Fitting a helical minibinder to a flavodoxin-like protein

This site on a flavodoxin-like domain-containing protein from Methanobacteriaceae posed a mixed chemical problem. A helix displayed hydrophobic side chains among positively charged ones, while the glycine-rich loops beside it exposed polar backbone. A binder had to cover the greasy surface without leaving buried charges or hydrogen-bonding groups unpaired.

Target sequence: MSILVAYYSRTNVTKKVAESIANQLDADIEEIVPKVKYDGKIGYMRGGKDAISEKIIDLDSLKYNPADYDLIYLGTPVWAGRAATPVISYIKQNEGSFNDVKFFVTAGGSGFEGTIEQLGKYVGKAPLKTLSLTTKQVKRDEFKDELASFIE

Starting minibinder, 73 residues: NYLSRLIRIIARYGSEEDIEELEALLEGVPKNEAKVVRELFRLMRRLKERDPERFEEFAEEFEAELEEIEAEQ

A model of the two together, with the target as the first chain:
């Protein structure tokens, strides 16, 4: 079974989860890199604006083609109760190329369900499993059991 | 600072007085940045009307995230 982990992370919280998954599964890993800057206070506000309006943005060149993989782990932080703009743009750019999917989502404390629903809508299929982790769980390394169940 | 005050205005349950205060705080802000703030404010007001639960969730995370950004500087 070929596995790809594709994720976006603004503050490295989602990145830490993505790297944990890829390391345990010995999977290929793709960081989604947007051409739009989302760093700093203005970048955060732009992220909120873009997420509310479901904007699609340009991405840097991708290393991996999701069509080459049996299972895709898609990772996103929550932005305004939804997936981060780079992640929906990644799904849109690769429309029709996803086989099986799983979703992992990080947030301060809310917006998980709305984000999972949006991801499923954009991918066009239900995920095999989902994982929702708070920023505190990730920073404190309090997600090993959840991760083990998720990657089974 | 000035961006933190703008963010508190955006995160509140806005009023027309909030719009006037927002515009006063945007004086002297670069045009491209002020545009982002105005667009977000407009979108958050619409979100409050259409999906108040999502608005409340976002407003809380918005304020908390900006406090973390300020603490890391």
């Amino acid at each position: 079974m070929s596995i790809l982990v594709a994720y976006y992370s603004r503050t490295n919280v989602t990145k830490k989860v993505a790297e944990s998954i890829a390391n345990q599964l010995d999977a290929d890993i793709e960081e989604i890199v947007p051409k739009v800057k989302y760093d700093g206070k203005i970048g955060y506000m732009r992220g909120g604006k873009d997420a509310i309006s479901e904007k699609i943005i340009d991405l840097d060149s991708l290393k991996y083609n999701p069509a080459d993989y049996d299972l895709i782990y898609l990772g996103t932080p929550v932005w305004a109760g939804r997936a981060a703009t780079p992640v929906i743009s990644y799904i849109k750019q690769n429309e029709g190329s996803f086989n099986d999917v799983k979703f992992f989502v990080t947030a301060g404390g809310s917006g998980f369900e709305g984000t999972i629903e949006q991801l499923g809508k954009y991918v066009g299929k239900a995920p095999l499993k989902t994982l929702s982790l708070t920023t505190k769980q990730v920073k404190r390394d309090e997600f090993k059991d959840e991760l083990a169940s998720f990657i089974e | 600072n000035y961006l933190s005050r703008l963010i508190r205005i955006i995160a509140r349950y806005g009023s027309e007085e909030d719009i006037e205060e927002l515009e006063a705080l945007l004086e002297g802000v670069p045009k491209n940045e002020a545009k982002v703030v105005r667009e977000l404010f407009r979108l958050m007001r619409r979100l409050k009307e259409r999906d108040p639960e999502r608005f409340e969730e976002f407003a809380e995370e918005f304020e908390a995230e900006l406090e973390e950004i300020e603490a890391e500087q």

In the starting model, the binder's first and third helices lay against the target helix between Lys41 and Ile52, and its fourth helix also reached the target loops around Arg10, Ala80 and Ser110. Every structure and binding outcome described here was computed, not measured. Each candidate was made from, and compared with, the parent sequence, meaning the best design up to that point.

1. L43Y/R54W/E61T changed three binder residues. Leu43 had rested on target Lys49 and Ile52, Arg54 had hydrogen-bonded to the backbone of target Ala80 while lying against Arg82, and Glu61 had grazed target Tyr44 and Ser110. The candidate underperformed badly in silico and could not be placed reliably on the target. Losing the arginine's hydrogen bond may have contributed, but the mutations were not tested separately.

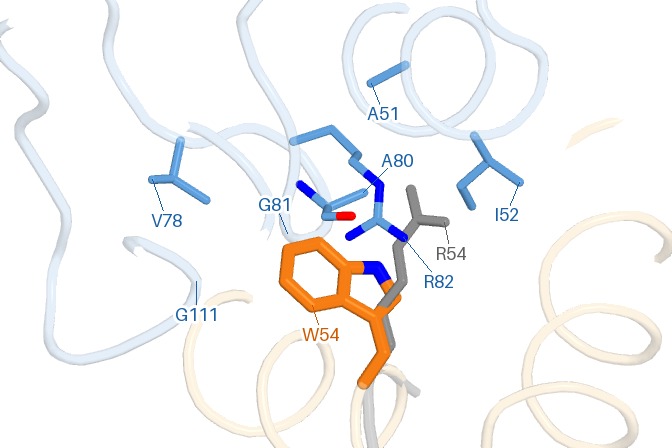
R54W laid onto the parent's pose, with the old side chain gray, the new one orange and target residues, including Ala80 and Arg82, blue. In every panel, a dashed line is a polar contact in that particular model; only those that persist from model to model count as bonds in the text.

2. L40F/E57D enlarged binder Leu40, which sat on target Met45, Gly48 and Lys49, and shortened binder Glu57, which touched target Ser110. The pair was predicted to be tolerated, with essentially no change, and was not kept. Both new residues retained those partners. Elsewhere, binder Val36 gained contacts, perhaps offsetting the loss of binder Phe58's contact with target Ile52 and binder Glu65's salt bridge to target Arg10.

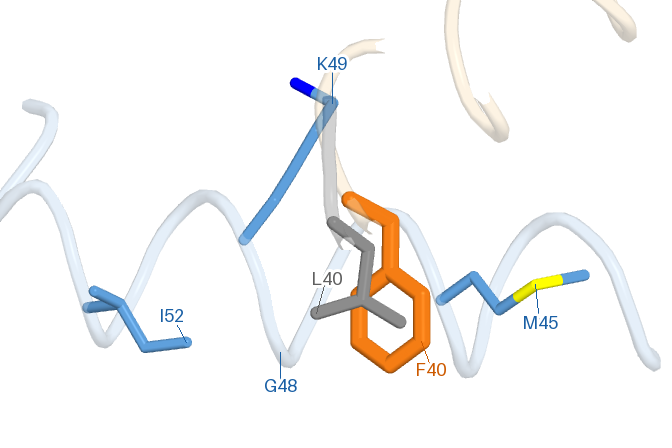
L40F beside target Met45, Gly48, Lys49 and Ile52.

3. E57I/F62I replaced binder Glu57, next to target Ser110, and binder Phe62, which covered target Tyr44 and Met45. Predicted affinity was higher, and this candidate became the parent sequence. Ile57 reached target Gly111 as well as Ser110, while Ile62 stayed against target Tyr44 and made a backbone hydrogen bond to it. Binder Glu60 also gained a hydrogen bond to target Ser110, and binder Glu61 settled against target Ala80. Together the mutations may have seated the fourth helix more snugly.

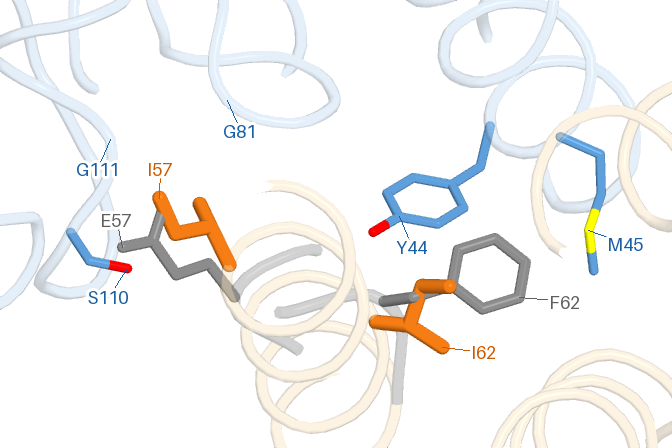
E57I/F62I with target Tyr44, Met45, Ser110 and Gly111.

4. In R54V/E68R, the binder gave up Arg54, here hydrogen-bonded to the backbone of target Ala51 and Ala80, and Glu68, which brushed target Lys139. The result was a far poorer predicted binder, with no dependable binding arrangement. Valine's side chain cannot donate hydrogen bonds, and an arginine near a lysine invites repulsion, so either mutation could have been responsible.

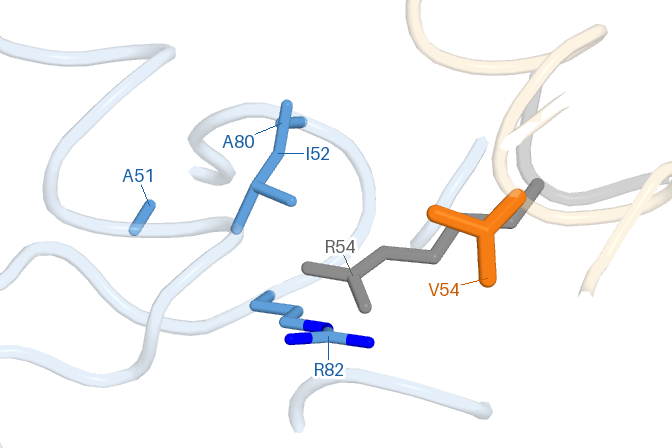
R54V with target Ala51, Ile52, Ala80 and Arg82.

5. Y2I/E33I/E61F altered binder Tyr2, which had no regular partner, Glu33, which touched target Ile42, and Glu61. In this parent sequence, Glu61 hydrogen-bonded to the backbone of target Ala80 and Gly81 and made a backbone hydrogen bond to target Tyr44. The combination was predicted to be severely damaging. No convincing complex emerged, plausibly because a phenyl ring cannot accept the loop's hydrogen bonds as a carboxylate does, though the other mutations may have shared the blame.

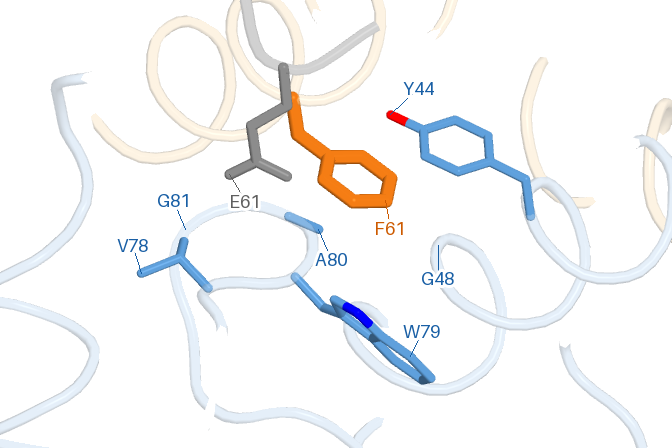
E61F superimposed on the parent's pose, near target Tyr44, Trp79, Ala80 and Gly81.

6. I7M/V29I/A64E involved three binder residues that made no consistent target contact in the parent sequence. The candidate outperformed its parent in silico, and all three mutations were carried forward. Met7 lay across target Lys41, Tyr44 and Met45, Glu64 met target Gly108, and Ile29 stayed out of the interface. Binder Ser4 gained a hydrogen bond to target Lys41, and binder Phe58 reached target Tyr44. The longer, flexible methionine probably filled a gap, although its contribution was not isolated.

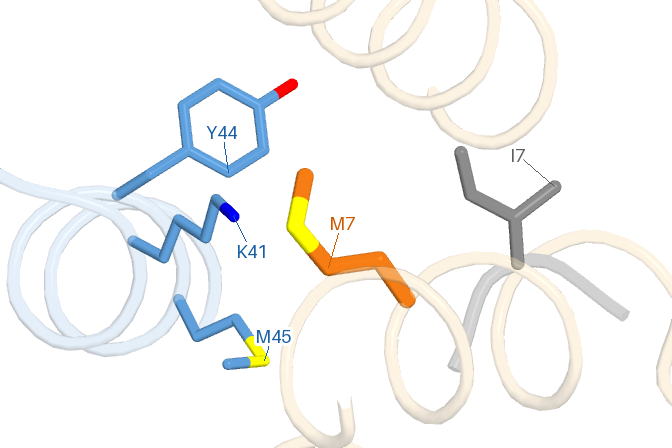
I7M alongside target Lys41, Tyr44 and Met45.

7. I57A/E68D shortened binder Ile57, which lay on target Ser110 and Gly111, and binder Glu68, by now salt-bridged to target Lys139. This candidate was predicted to bind worse. Ala57 only skimmed Ser110, Asp68 had no lasting partner, and binder Phe58 slipped off target Tyr44. One or both positions seemed to need the reach of the longer side chain.

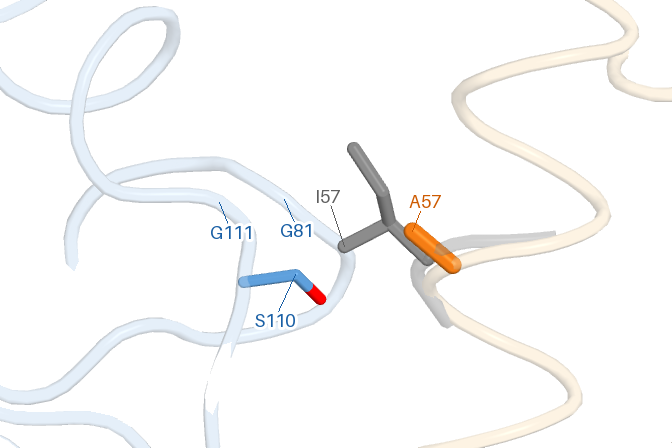
I57A near target Gly81, Ser110 and Gly111.

8. E60P/E65Q replaced binder Glu60, in light contact with target Ser110, and binder Glu65, which paired with target Arg10 and leaned on Tyr44. Predicted affinity was much lower. The binder adopted a different pose, in which neither new residue held on to the target. Proline may have distorted the fourth helix, while glutamine removed the charge facing Arg10.

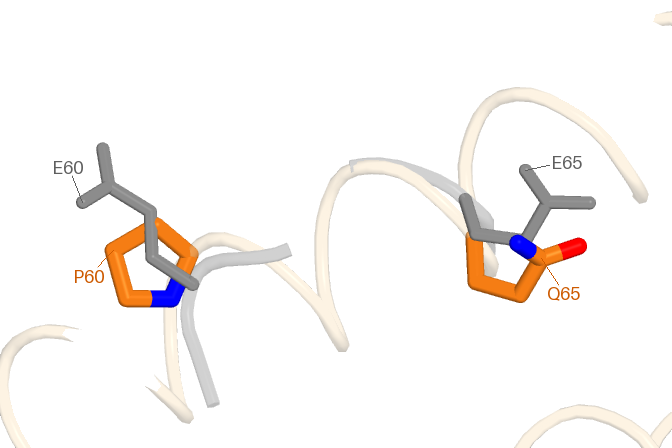
E60P/E65Q with the old binder laid onto the new pose and no target residue near enough to draw.

9. L40Y/E64S exchanged binder Leu40, over target Met45, Gly48 and Lys49, and binder Glu64, beside target Gly108. In silico, it underperformed by a wide margin. Tyr40 lost Gly48, Ser64 had no stable contact, and binder Phe58 and Ile62 both came away from target Tyr44. Since phenylalanine had been tolerated at position 40 in an earlier parent, the hydroxyl or the loss of Glu64 was a likelier cause than the ring alone.

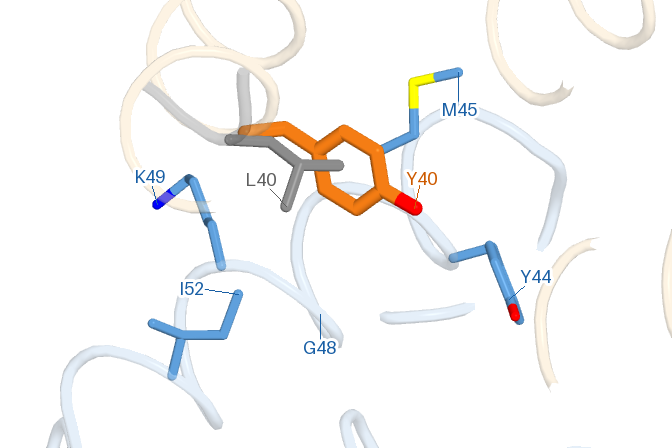
L40Y among target Tyr44, Met45, Gly48, Lys49 and Ile52.

10. E16P/D18A/F58Y combined mutations at binder Glu16 and Asp18, both outside the interface, with one at Phe58, which nestled among target Tyr44, Gly48, Ile52 and Ala80. The candidate was predicted to bind far worse. Its pose changed, leaving Tyr58 without a steady partner. An added hydroxyl may have been costly in that largely nonpolar spot, or the other mutations may have disturbed the binder's second helix.

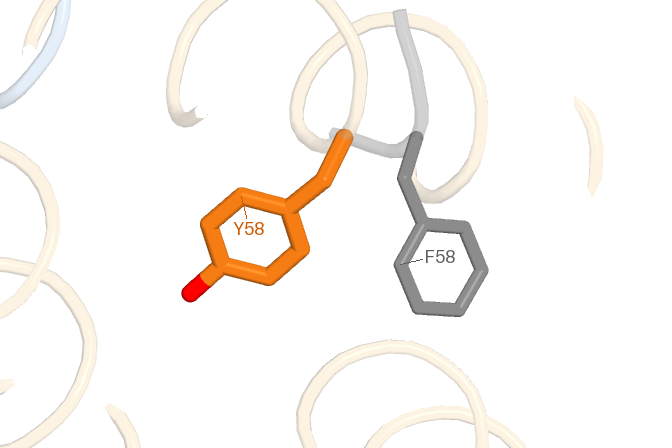
F58Y with the old binder overlaid on the new pose and no target residue within drawing range.

11. R54E/F58M reversed the charge of binder Arg54, at target Ala80 and Arg82, and removed the Phe58 ring from between target Tyr44 and Ile52. These mutations were predicted to be highly damaging, and the binder's placement became uncertain. Glutamate might have seemed a natural partner for Arg82, but it cannot donate a hydrogen bond to backbone. That loss, or the missing ring, probably outweighed any attraction.

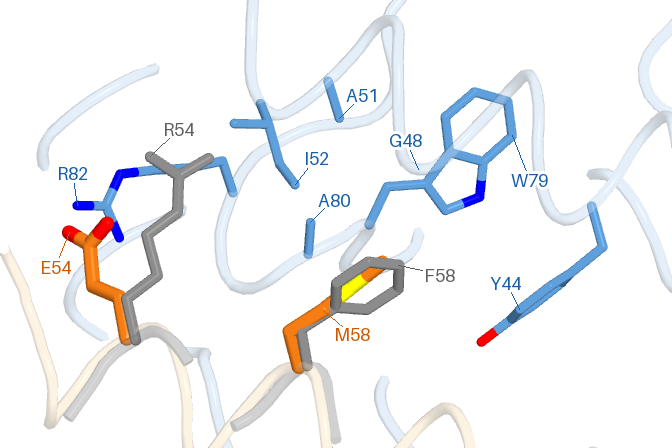
R54E/F58M laid onto the parent's pose, with target Tyr44, Ile52, Ala80 and Arg82.

12. L40Q/R54Y substituted binder Leu40, on target Met45, Gly48 and Lys49, and binder Arg54, bonded to the backbone of target Ala80. A much poorer predicted binder resulted, with no trustworthy pose. Glutamine likely suited the hydrophobic patch poorly, and a rigid tyrosine may not have reproduced arginine's hydrogen-bonding geometry.

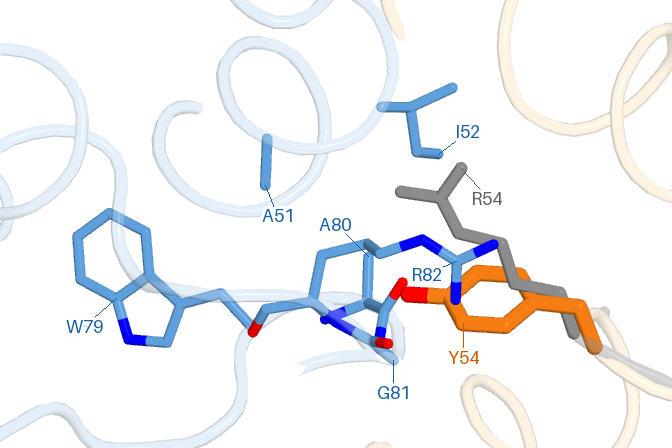
R54Y superimposed on the parent's pose, near target Ile52, Trp79, Ala80 and Arg82.

13. L40I/R54I/E65W changed the same two binder residues along with Glu65, the partner of target Arg10 and Tyr44. Its predicted affinity was far lower than the parent's. Ile40 lost target Gly48, Ile54 made only glancing contacts, and Trp65 lay on target Lys41 and Tyr44 with no salt bridge. Binder Ile57 gained target Gly81, but binder Asn1, Ser4 and Met7 all released target Lys41. New nonpolar contacts apparently did not repay these losses.

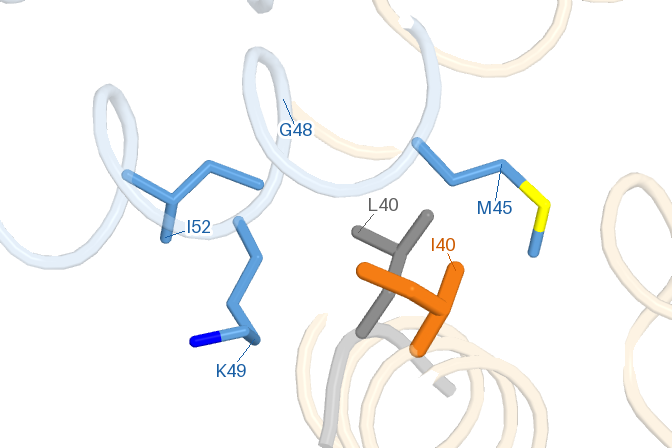
L40I next to target Met45, Gly48, Lys49 and Ile52.

14. I57A/F58L trimmed binder Ile57, on target Ser110 and Gly111, and binder Phe58, on target Tyr44, Gly48, Ile52 and Ala80. The candidate greatly underperformed in silico. Ala57 scarcely reached Ser110, Leu58 kept only Ile52 and Ala80, and the binder's N-terminal region again let go of target Lys41. Candidate 7 shared I57A and suffered less, suggesting that leucine was too small to stand in for the ring.

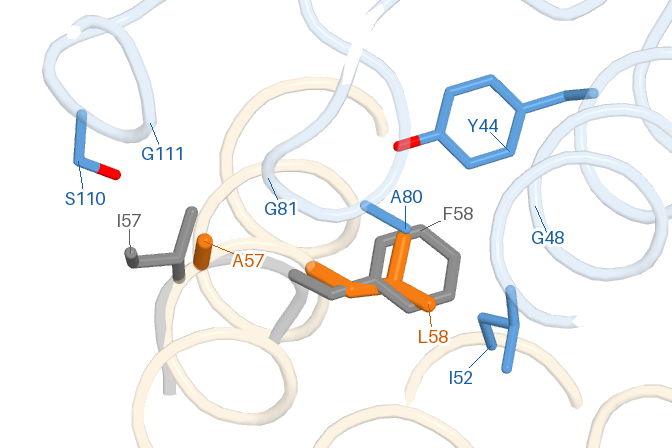
I57A/F58L with target Tyr44, Gly48, Ile52, Ala80 and Ser110.

15. D51L/E65K replaced two salt-bridging binder residues, Asp51 opposite target Arg82 and Glu65 opposite target Arg10. Binding was predicted to be much worse. Leu51 had no regular contact, Lys65 retained only target Tyr44, and binder Asn1, Ser4 and Met7 lost target Lys41. Stripping both arginines of their partners while adding a positive charge was the likely cause.

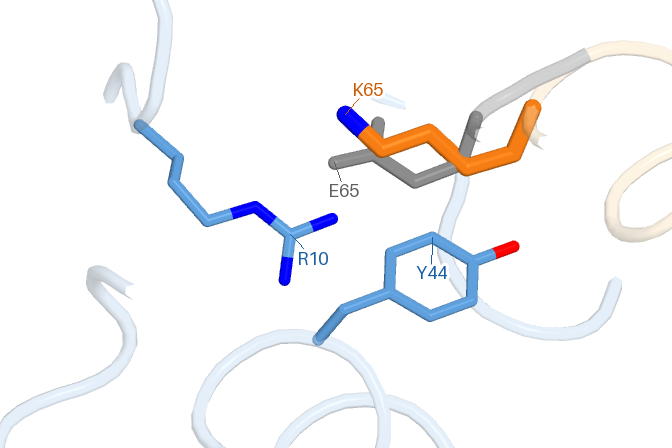
E65K with target Arg10 and Tyr44.

16. L6I/L26A changed leucines in the binder's first and second helices, neither in sustained contact with the target. This candidate was a better predicted binder and became the parent sequence. Ile6 just brushed target Met45, and Ala26 remained outside the interface, so the contacts did not explain the gain.

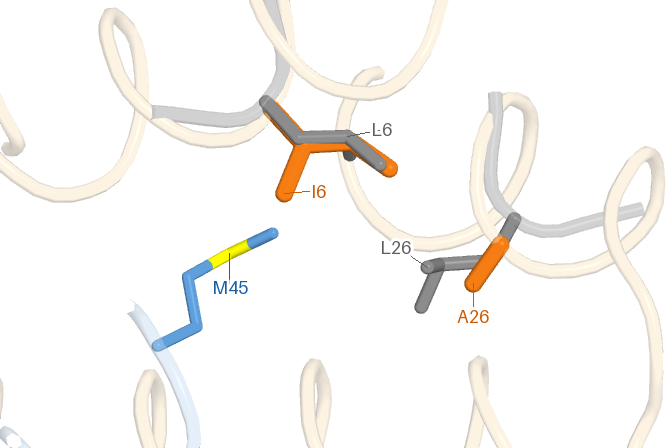
L6I/L26A shown with target Met45.

17. I6V/M7Q/E65M altered binder Ile6, at the edge of target Met45, binder Met7, across target Lys41, Tyr44 and Met45, and binder Glu65, at target Arg10 and Tyr44. The set was predicted to be strongly damaging. In a changed pose, Val6 rested on Met45, but neither Gln7 nor Met65 stayed engaged. Giving up a hydrophobic contact and a salt bridge together may have unseated the binder.

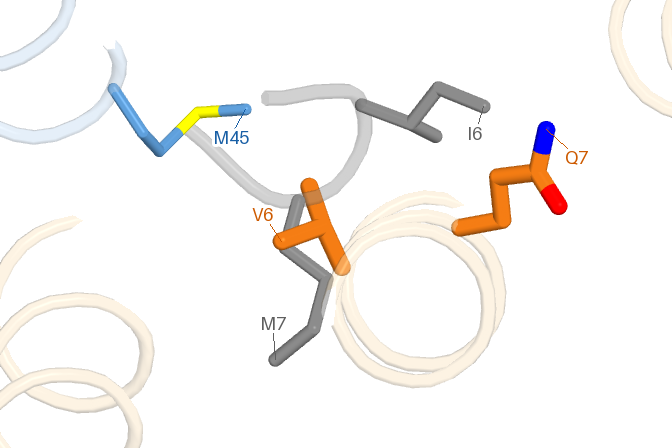
I6V/M7Q near target Met45, with the old binder laid onto the new pose.

The best design was candidate 16, which carried L6I/I7M/L26A/V29I/E57I/F62I/A64E and was predicted to bind far better than the starting minibinder, with a confidently modelled interface.

Final sequence: NYLSRIMRIIARYGSEEDIEELEALAEGIPKNEAKVVRELFRLMRRLKERDPERFEIFAEEIEEELEEIEAEQ

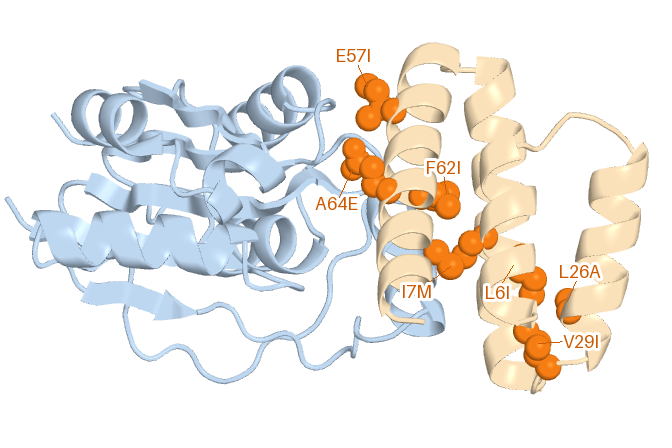
The final complex, with the target pale blue, the binder pale orange and side chains that differ from the start as orange spheres.

Over the target helix, the predictions favored closely fitted hydrophobic side chains. Binder Leu3, Met7, Val36, Val37 and Leu40 surrounded target Met45, binder Leu43 and Leu47 covered target Ile52, and binder Ile62 met target Tyr44. Binder Phe58 spanned the space from that helix to target Ala80, while binder Ile57 lay along target Ser110 and Gly111.

Around this core, they favored specific polar partners: binder Arg54 and Glu61 for the target backbone at Ala80 and Gly81, and binder Asp51, Glu65 and Glu68 for target Arg82, Arg10 and Lys139, respectively. Every candidate that replaced Arg54 or Glu65 was predicted to bind far worse, although candidate 2 suggested that the Arg10 salt bridge alone was not indispensable.

Because mutations always came in groups, the warnings are inferences. The predictions argued against shrinking binder positions 57 and 58, adding polar groups at 7, 40 or 58, removing or reversing the interface's salt-bridging acids, and putting proline in a helix. They also disfavored trading hydrogen bonds to the target backbone for hydrophobic bulk.